The target is heat shock protein 70 from Diploscapter pachys, possibly a single domain of it.

Target sequence: MPEAIGIDLGTTFSCVATIGPDGRPEAIANFDGSNTTPSVVAYSNNEILVGRSAVRSLTPPENVIYDSKRFIGRQFNDESVQNDMQSWPFKVIDIEGKPLVKLAHKDTNKELSAGEISAEVLKMMKMIAEKYFTKEVTKAVITVPANFDQRQRHATVEAAKLAGIEVIRLVNEPTAAAIAYGVYNEGMKNVLVYDFGGG

Starting minibinder sequence: MTKEERDKIITDTALDIVDETIKNMNAKQLREFDKELTEQMSKLADISEDEDLVDMILLKQRSRVLKQYLKVKAYNEAMGLSDDQ

The predicted pose of the binder on its target:
Amino acid sequence: MPEAIGIDLGTTFSCVATIGPDGRPEAIANFDGSNTTPSVVAYSNNEILVGRSAVRSLTPPENVIYDSKRFIGRQFNDESVQNDMQSWPFKVIDIEGKPLVKLAHKDTNKELSAGEISAEVLKMMKMIAEKYFTKEVTKAVITVPANFDQRQRHATVEAAKLAGIEVIRLVNEPTAAAIAYGVYNEGMKNVLVYDFGGG
Amino acid sequence: MTKEERDKIITDTALDIVDETIKNMNAKQLREFDKELTEQMSKLADISEDEDLVDMILLKQRSRVLKQYLKVKAYNEAMGLSDDQ
């Protein structure tokens, strides 16, 4: 078992990977047998669903949250957030300048940050790896867009912390993708080489 | 044509179809349609060569249905109408 797993926390899909016996990255199949998991979280009555089950659930669409990577670490008044809100089924509100999701619950007032939503996806990535290794897995390298600023990077690390994951290192998606596909590196000689891409 | 270009055409077409289907539905019909859409698209995903595309289309279609539902609800409240009117 390697010291850390690799996680691609994608806007639409996420992937978790390990280092194979040849020193190259190897995707770990989720509980559905797929190497990708929808970055989707559904907040149903008594449960939180993640991935394919969230997408296909009858959870009211106001409580089916996706695209959290598009607003993680951003401000509510950012033009990109205001534009994206027009297409989302879930309600995003301004809490002290930050975009939070307001769930449609009659019994509770639940307001969730992008980091809290991303943490549920990261918990699923952790569980997939733990099933694969039959051991607790707490350390990861996580990919982020090269243009993420420090607030976005910090929010990603905090989301991982909420999921019980220590981030060894953040890796930029374009650099890691090129390296991971063997363009510059024939093995796992550099921690920067892990990026599993999202399509 | 690239996969991305093909996926965009399929997605836009699916959204246009849903928009046309729901445009004259009342609030009750929209709630029932959301459930039926989810069930039917989930079955379609299970037999599709591109399950991921179908799942992403479903999310976008449900968003369109909700937006229409909220518009109809706002109109009904302003006009004193019930969900089945």

All structures and binding effects here are computed predictions, not laboratory measurements.

Q: The binder's Asp55, in helix 3, rests against target Val55 and forms a salt bridge with target Arg56. What does Asp55Val do?

A: Predicted affinity decreases sharply, so the starting sequence remains the working design. The variant has no reliable bound position, probably because valine cannot pair with arginine's positive charge.

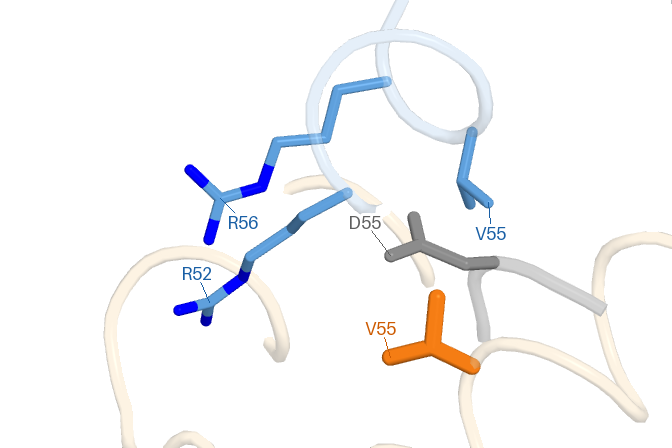
Asp55Val is shown with the old side chain in gray, the new one in orange, and target Arg52, Val55 and Arg56 in blue. The close-ups each come from a single predicted structure, whose polar contacts are dashed; the text follows the consensus of the predictions, so the two can differ.

Q: Next door, the binder's Met56 lies against target Thr12 and Phe13. How does Met56Arg fare?

A: It scores far below the working design and is dropped. Its placement is uncertain, but a charged group likely suits this partly aromatic patch much less than nonpolar methionine does.

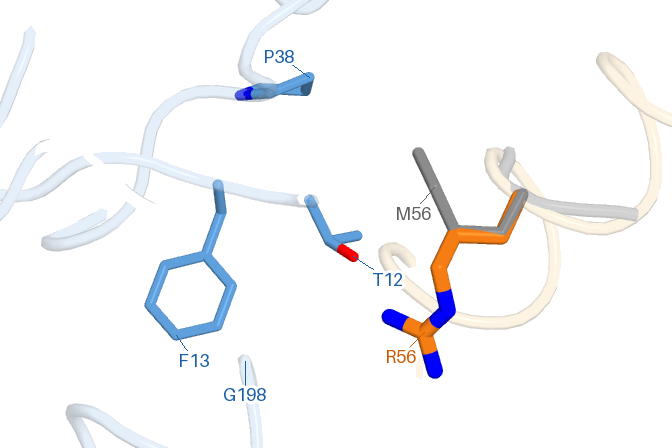
Met56Arg appears with target Thr12, Phe13 and Pro38.

Q: Farther along helix 3, Lys67 touches target Ser87 and hydrogen-bonds to the backbone of target Trp88. What about Lys67Asn?

A: The variant is predicted to bind worse, so lysine stays. No dependable contacts emerge, and asparagine may be too short to reach this stretch of the target.

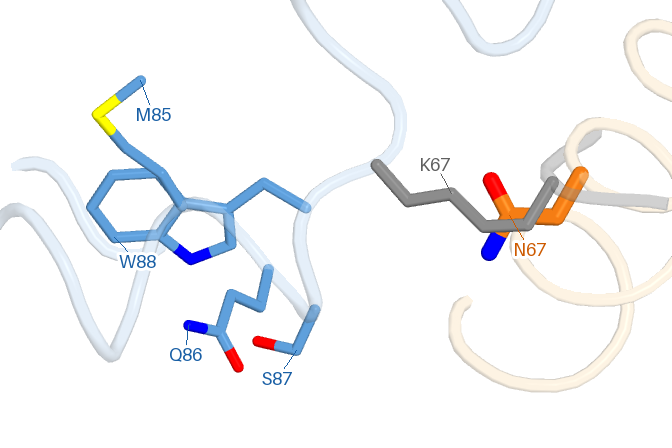
Lys67Asn is drawn beside target Met85, Gln86, Ser87 and Trp88.

Q: In binder helix 2, Glu39 only grazes target Leu58. What follows from Glu39Asp?

A: The swap is predicted to be harmless, but brings no gain and is not kept. Aspartate makes no lasting target contact, and there was apparently little to lose.

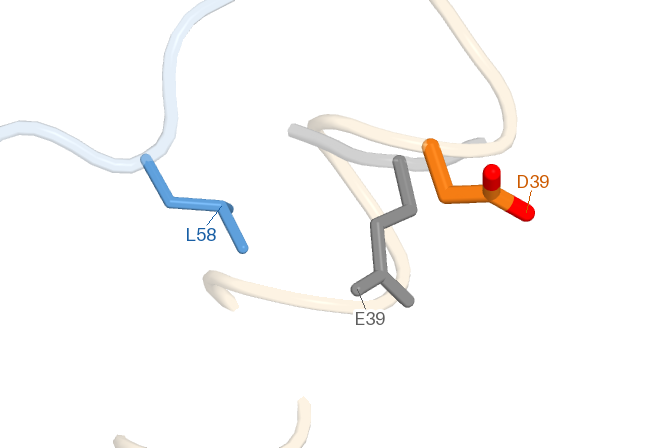
Glu39Asp is shown near target Leu58.

Q: This round returns to binder Asp55, the partner of target Val55 and Arg56. How does Asp55Pro compare?

A: It is far inferior by the score and is set aside. The binder finds no clear placement. Proline removes the negative charge, as valine did, and probably distorts helix 3 as well.

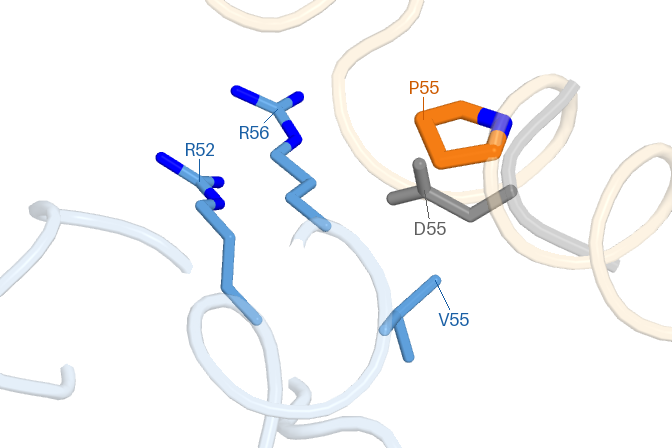
Asp55Pro appears with target Arg52, Val55 and Arg56.

Q: Leu59, in binder helix 3, nestles among target Val40, Val55 and Tyr66. What happens with Leu59Phe?

A: Predicted affinity decreases greatly, and leucine is retained. The complex cannot be modelled with confidence. Both residues are hydrophobic, so the likely problem is fitting a larger, rigid ring into this space.

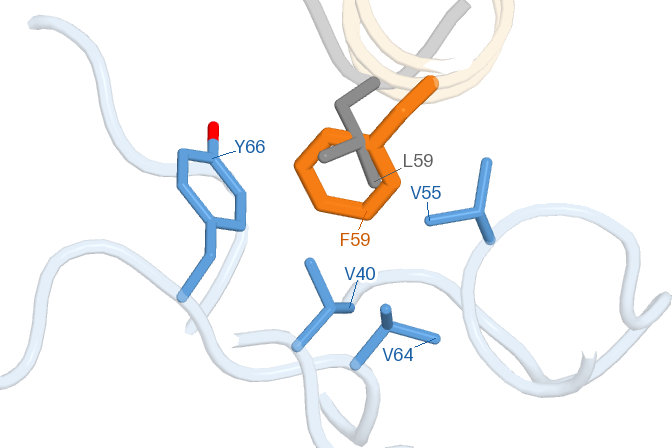
Leu59Phe is drawn among target Val40, Val55, Val64 and Tyr66.

Q: Asp34, in binder helix 2, lightly brushes target Pro61. What is the effect of Asp34Thr?

A: The swap is predicted to be very harmful and is discarded. No trustworthy bound structure results, and so slight an original contact does not explain the loss. Threonine's branching near the backbone may unsettle the helix.

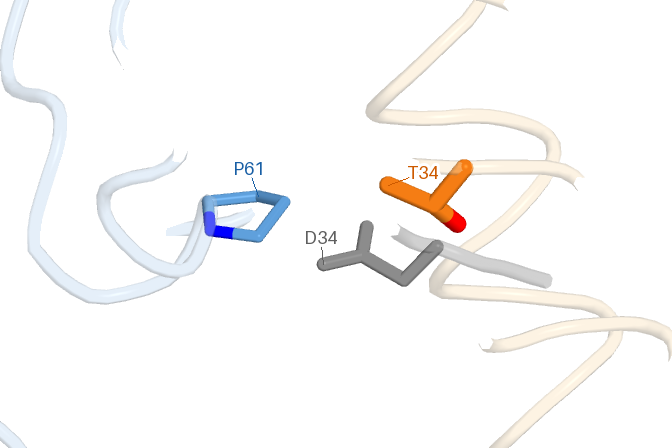
Asp34Thr is shown beside target Pro61.

Q: Asp52, in binder helix 3, leans on target Phe13 and hydrogen-bonds to target Thr36. Where does Asp52Ser land?

A: It scores about level with the working design, which stays unchanged. Serine keeps the Phe13 contact without the hydrogen bond, suggesting that neither that bond nor the charge is essential.

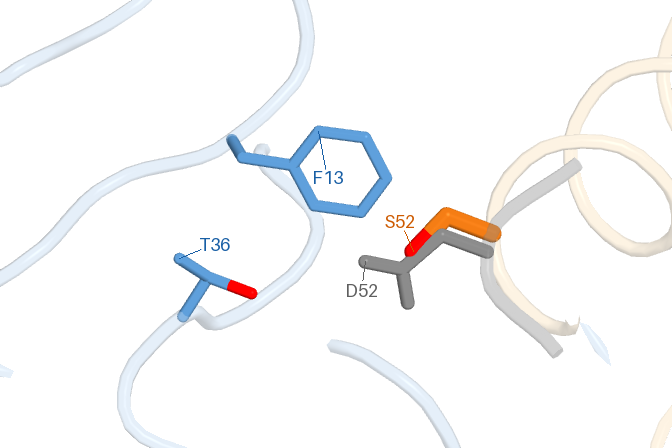
Asp52Ser appears with target Phe13 and Thr36.

Q: Back at binder Asp34, with its faint contact to target Pro61, what does Asp34Pro do?

A: This variant is predicted to bind much worse and is dropped. Its position on the target is unresolved. Proline and threonine are both poor helix formers, so local backbone shape may matter here.

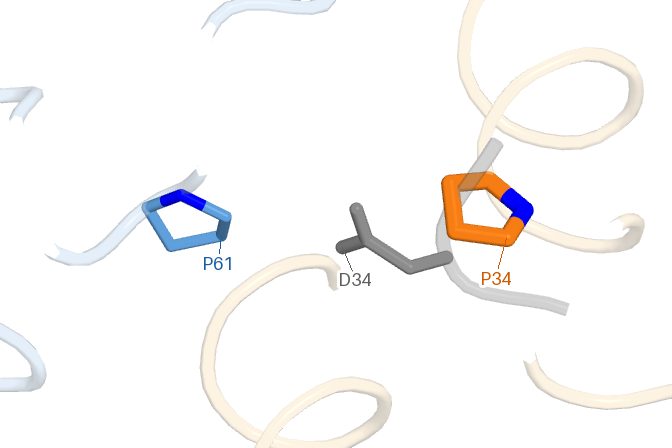
Asp34Pro is drawn next to target Pro61.

Q: Ser42, in binder helix 2, sits against target Arg56. How does Ser42Pro turn out?

A: It scores far below the working design, so serine stays. No new contacts can be assigned reliably. Proline lacks the backbone amide hydrogen that helices use for bonding, and probably disrupts this one.

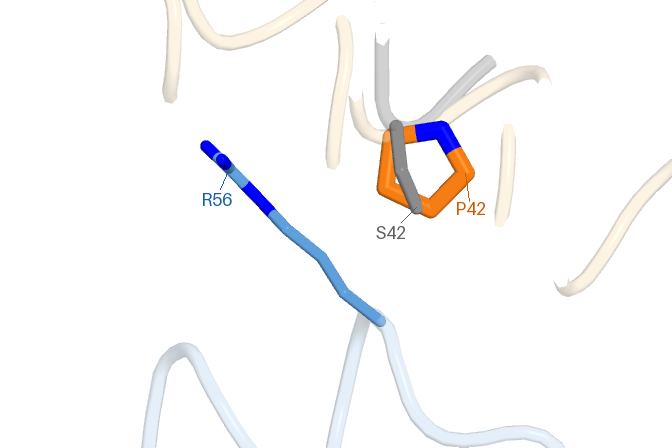
Ser42Pro, laid onto the working design's pose, is shown with target Arg56.

Q: Binder Asp52 still meets target Phe13 and Thr36. What comes of Asp52Leu?

A: Predicted affinity decreases, and the swap is left behind. The bound arrangement is uncertain. Since serine is tolerated, leucine's bulk or nonpolar character is a likelier cause than the missing charge.

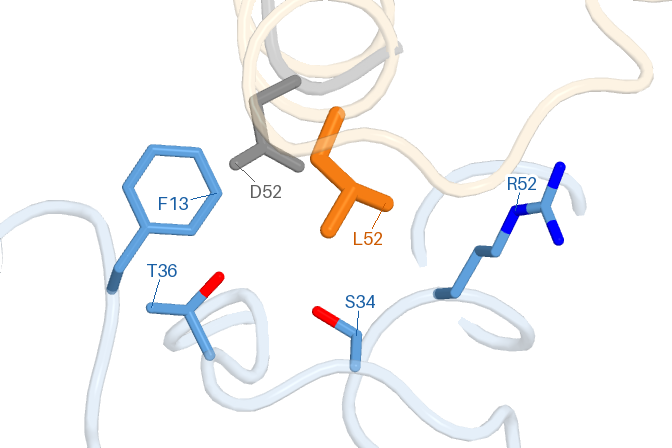
Asp52Leu appears among target Phe13, Ser34, Thr36 and Arg52.

Q: Ser63, in binder helix 3, hydrogen-bonds to the backbone of target Ser87 and touches target Pro89. What about Ser63Ala?

A: The swap is predicted to be helpful and enters the working design. Alanine keeps the Pro89 contact, while the bond to Ser87 disappears, as does binder Lys67's bond to target Trp88. Alanine's strong helix preference and easier burial may outweigh those losses.

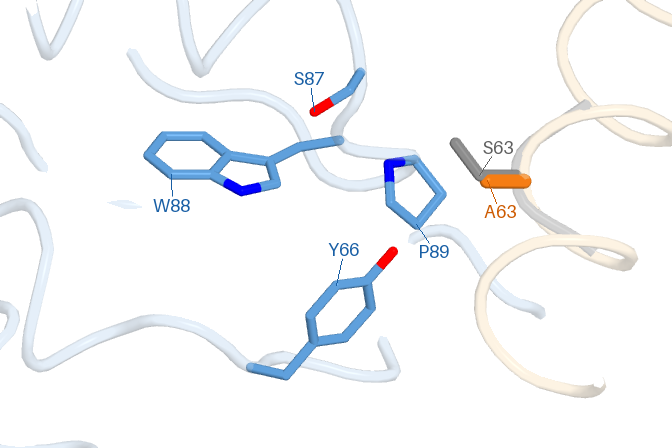
Ser63Ala is shown with target Tyr66, Ser87, Trp88 and Pro89.

Q: One helical turn on, binder Leu66 contacts target Pro61, Glu62 and Pro89. How does Leu66Gln compare?

A: It is superior by the score and joins Ser63Ala in the working design. Glutamine still rests on both prolines, and binder Lys67 now hydrogen-bonds to the backbones of target Met85 and Trp88. A polar side chain may better suit these loops and let the neighboring lysine settle.

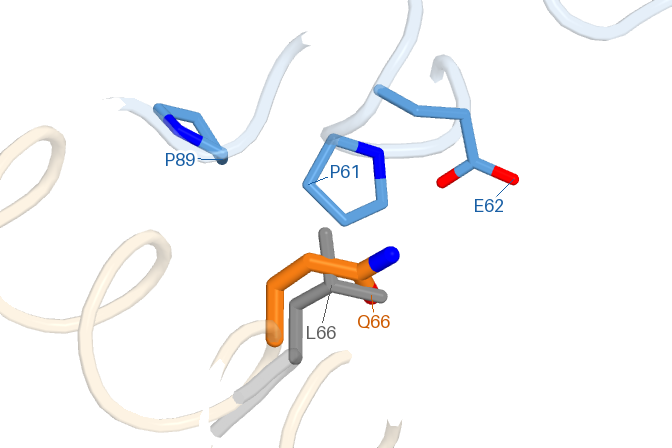
Leu66Gln is drawn with target Pro61, Glu62 and Pro89.

Q: Binder Glu39 has only its glancing contact with target Leu58. What happens with Glu39Ile?

A: Predicted affinity increases greatly, and the swap is carried forward with the other two. Isoleucine also just skims Leu58, so the contacts do not explain the gain. Since aspartate made no difference, trading a negative charge for a nonpolar group may be what matters.

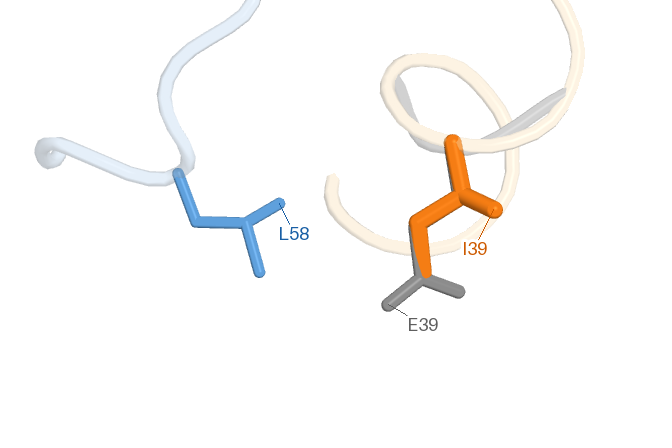
Glu39Ile appears beside target Leu58.

Q: With those three swaps in place, binder Leu59 still sits among target Val40, Val55 and Tyr66. What does Leu59Phe do in this round?

A: The variant is again predicted to bind far worse, and leucine stays. As before, no convincing complex forms, which suggests a size or shape limit that the other swaps do not relieve.

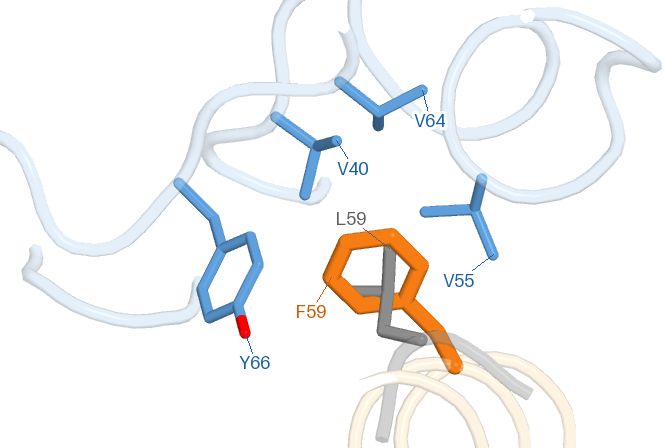
Leu59Phe is shown with target Val40, Val55, Val64 and Tyr66.

Q: Ala78, near the end of binder helix 3, has no consistent contact with the target. How does Ala78Leu fare?

A: Predicted affinity is essentially unchanged, and the swap is not adopted. Leucine does not engage the target either, presumably because it lies too far from the interface.

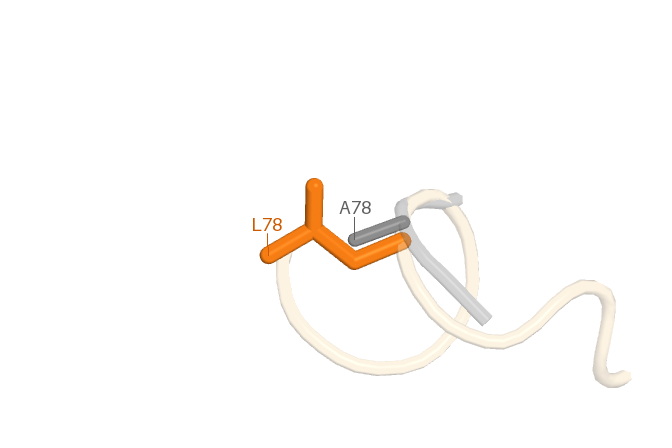
Ala78Leu is shown with no target residue close enough to draw.

Q: Arg31, in binder helix 2, forms a salt bridge with target Glu62. What follows from Arg31Lys?

A: It scores about the same as the working design, which keeps arginine. Lysine makes only marginal contact with target Pro61 and Glu62, so the salt bridge may add little, or a nearby positive charge may suffice.

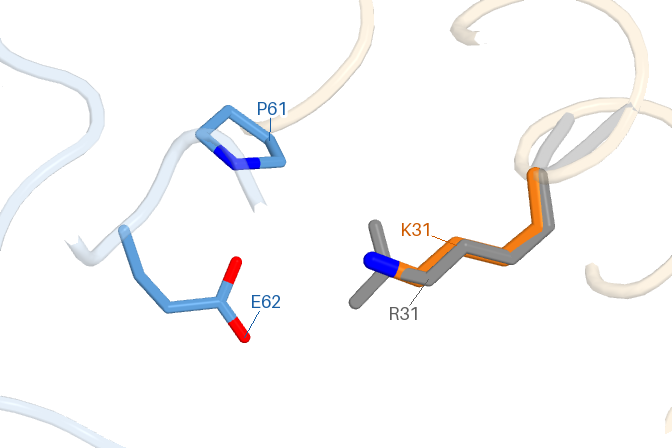
Arg31Lys appears with target Pro61 and Glu62.

The best design of the series carries Glu39Ile + Ser63Ala + Leu66Gln and is predicted to bind far better than the start, with a confidently modelled interface.

Its sequence: MTKEERDKIITDTALDIVDETIKNMNAKQLREFDKELTIQMSKLADISEDEDLVDMILLKQRARVQKQYLKVKAYNEAMGLSDDQ

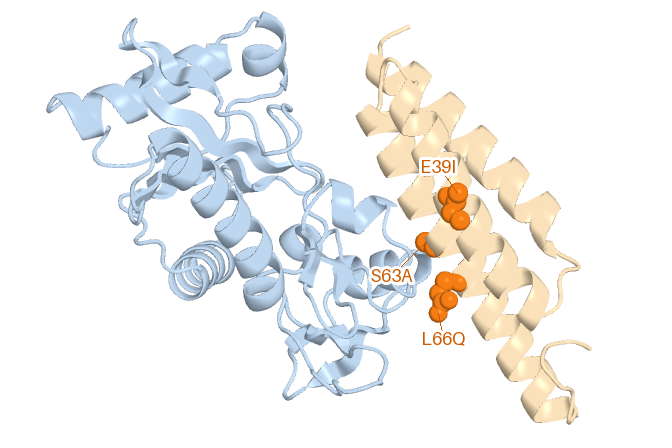
The whole final complex shows the target in pale blue and the binder in pale orange, with the side chains changed by Glu39Ile + Ser63Ala + Leu66Gln as orange spheres.

For this target, the predictions favor a binder whose helix 3 carries most of the interface, supported by helix 2. They favor nonpolar side chains of the right size at the center: Leu59 against target Val40, Val55 and Tyr66, and Met56 against target Thr12 and Phe13. Alongside, they favor acidic Asp55 facing target Arg56. Binder Asp46 and Glu51 also pair with that arginine, and binder Arg62 bonds to the backbone of target Ser57 and Thr59, though these three positions were not varied.

Elsewhere on the binder, the predictions favor small alanine at 63, polar glutamine at 66, long lysine at 67, nonpolar isoleucine at 39 and aspartate at 34. Position 52 accepts aspartate or serine, and 31 accepts arginine or lysine. They disfavor proline at helical positions 34, 42 and 55, threonine at 34, leucine at 52, losing the acid at 55, arginine at 56, phenylalanine at 59 and the shorter asparagine at 67.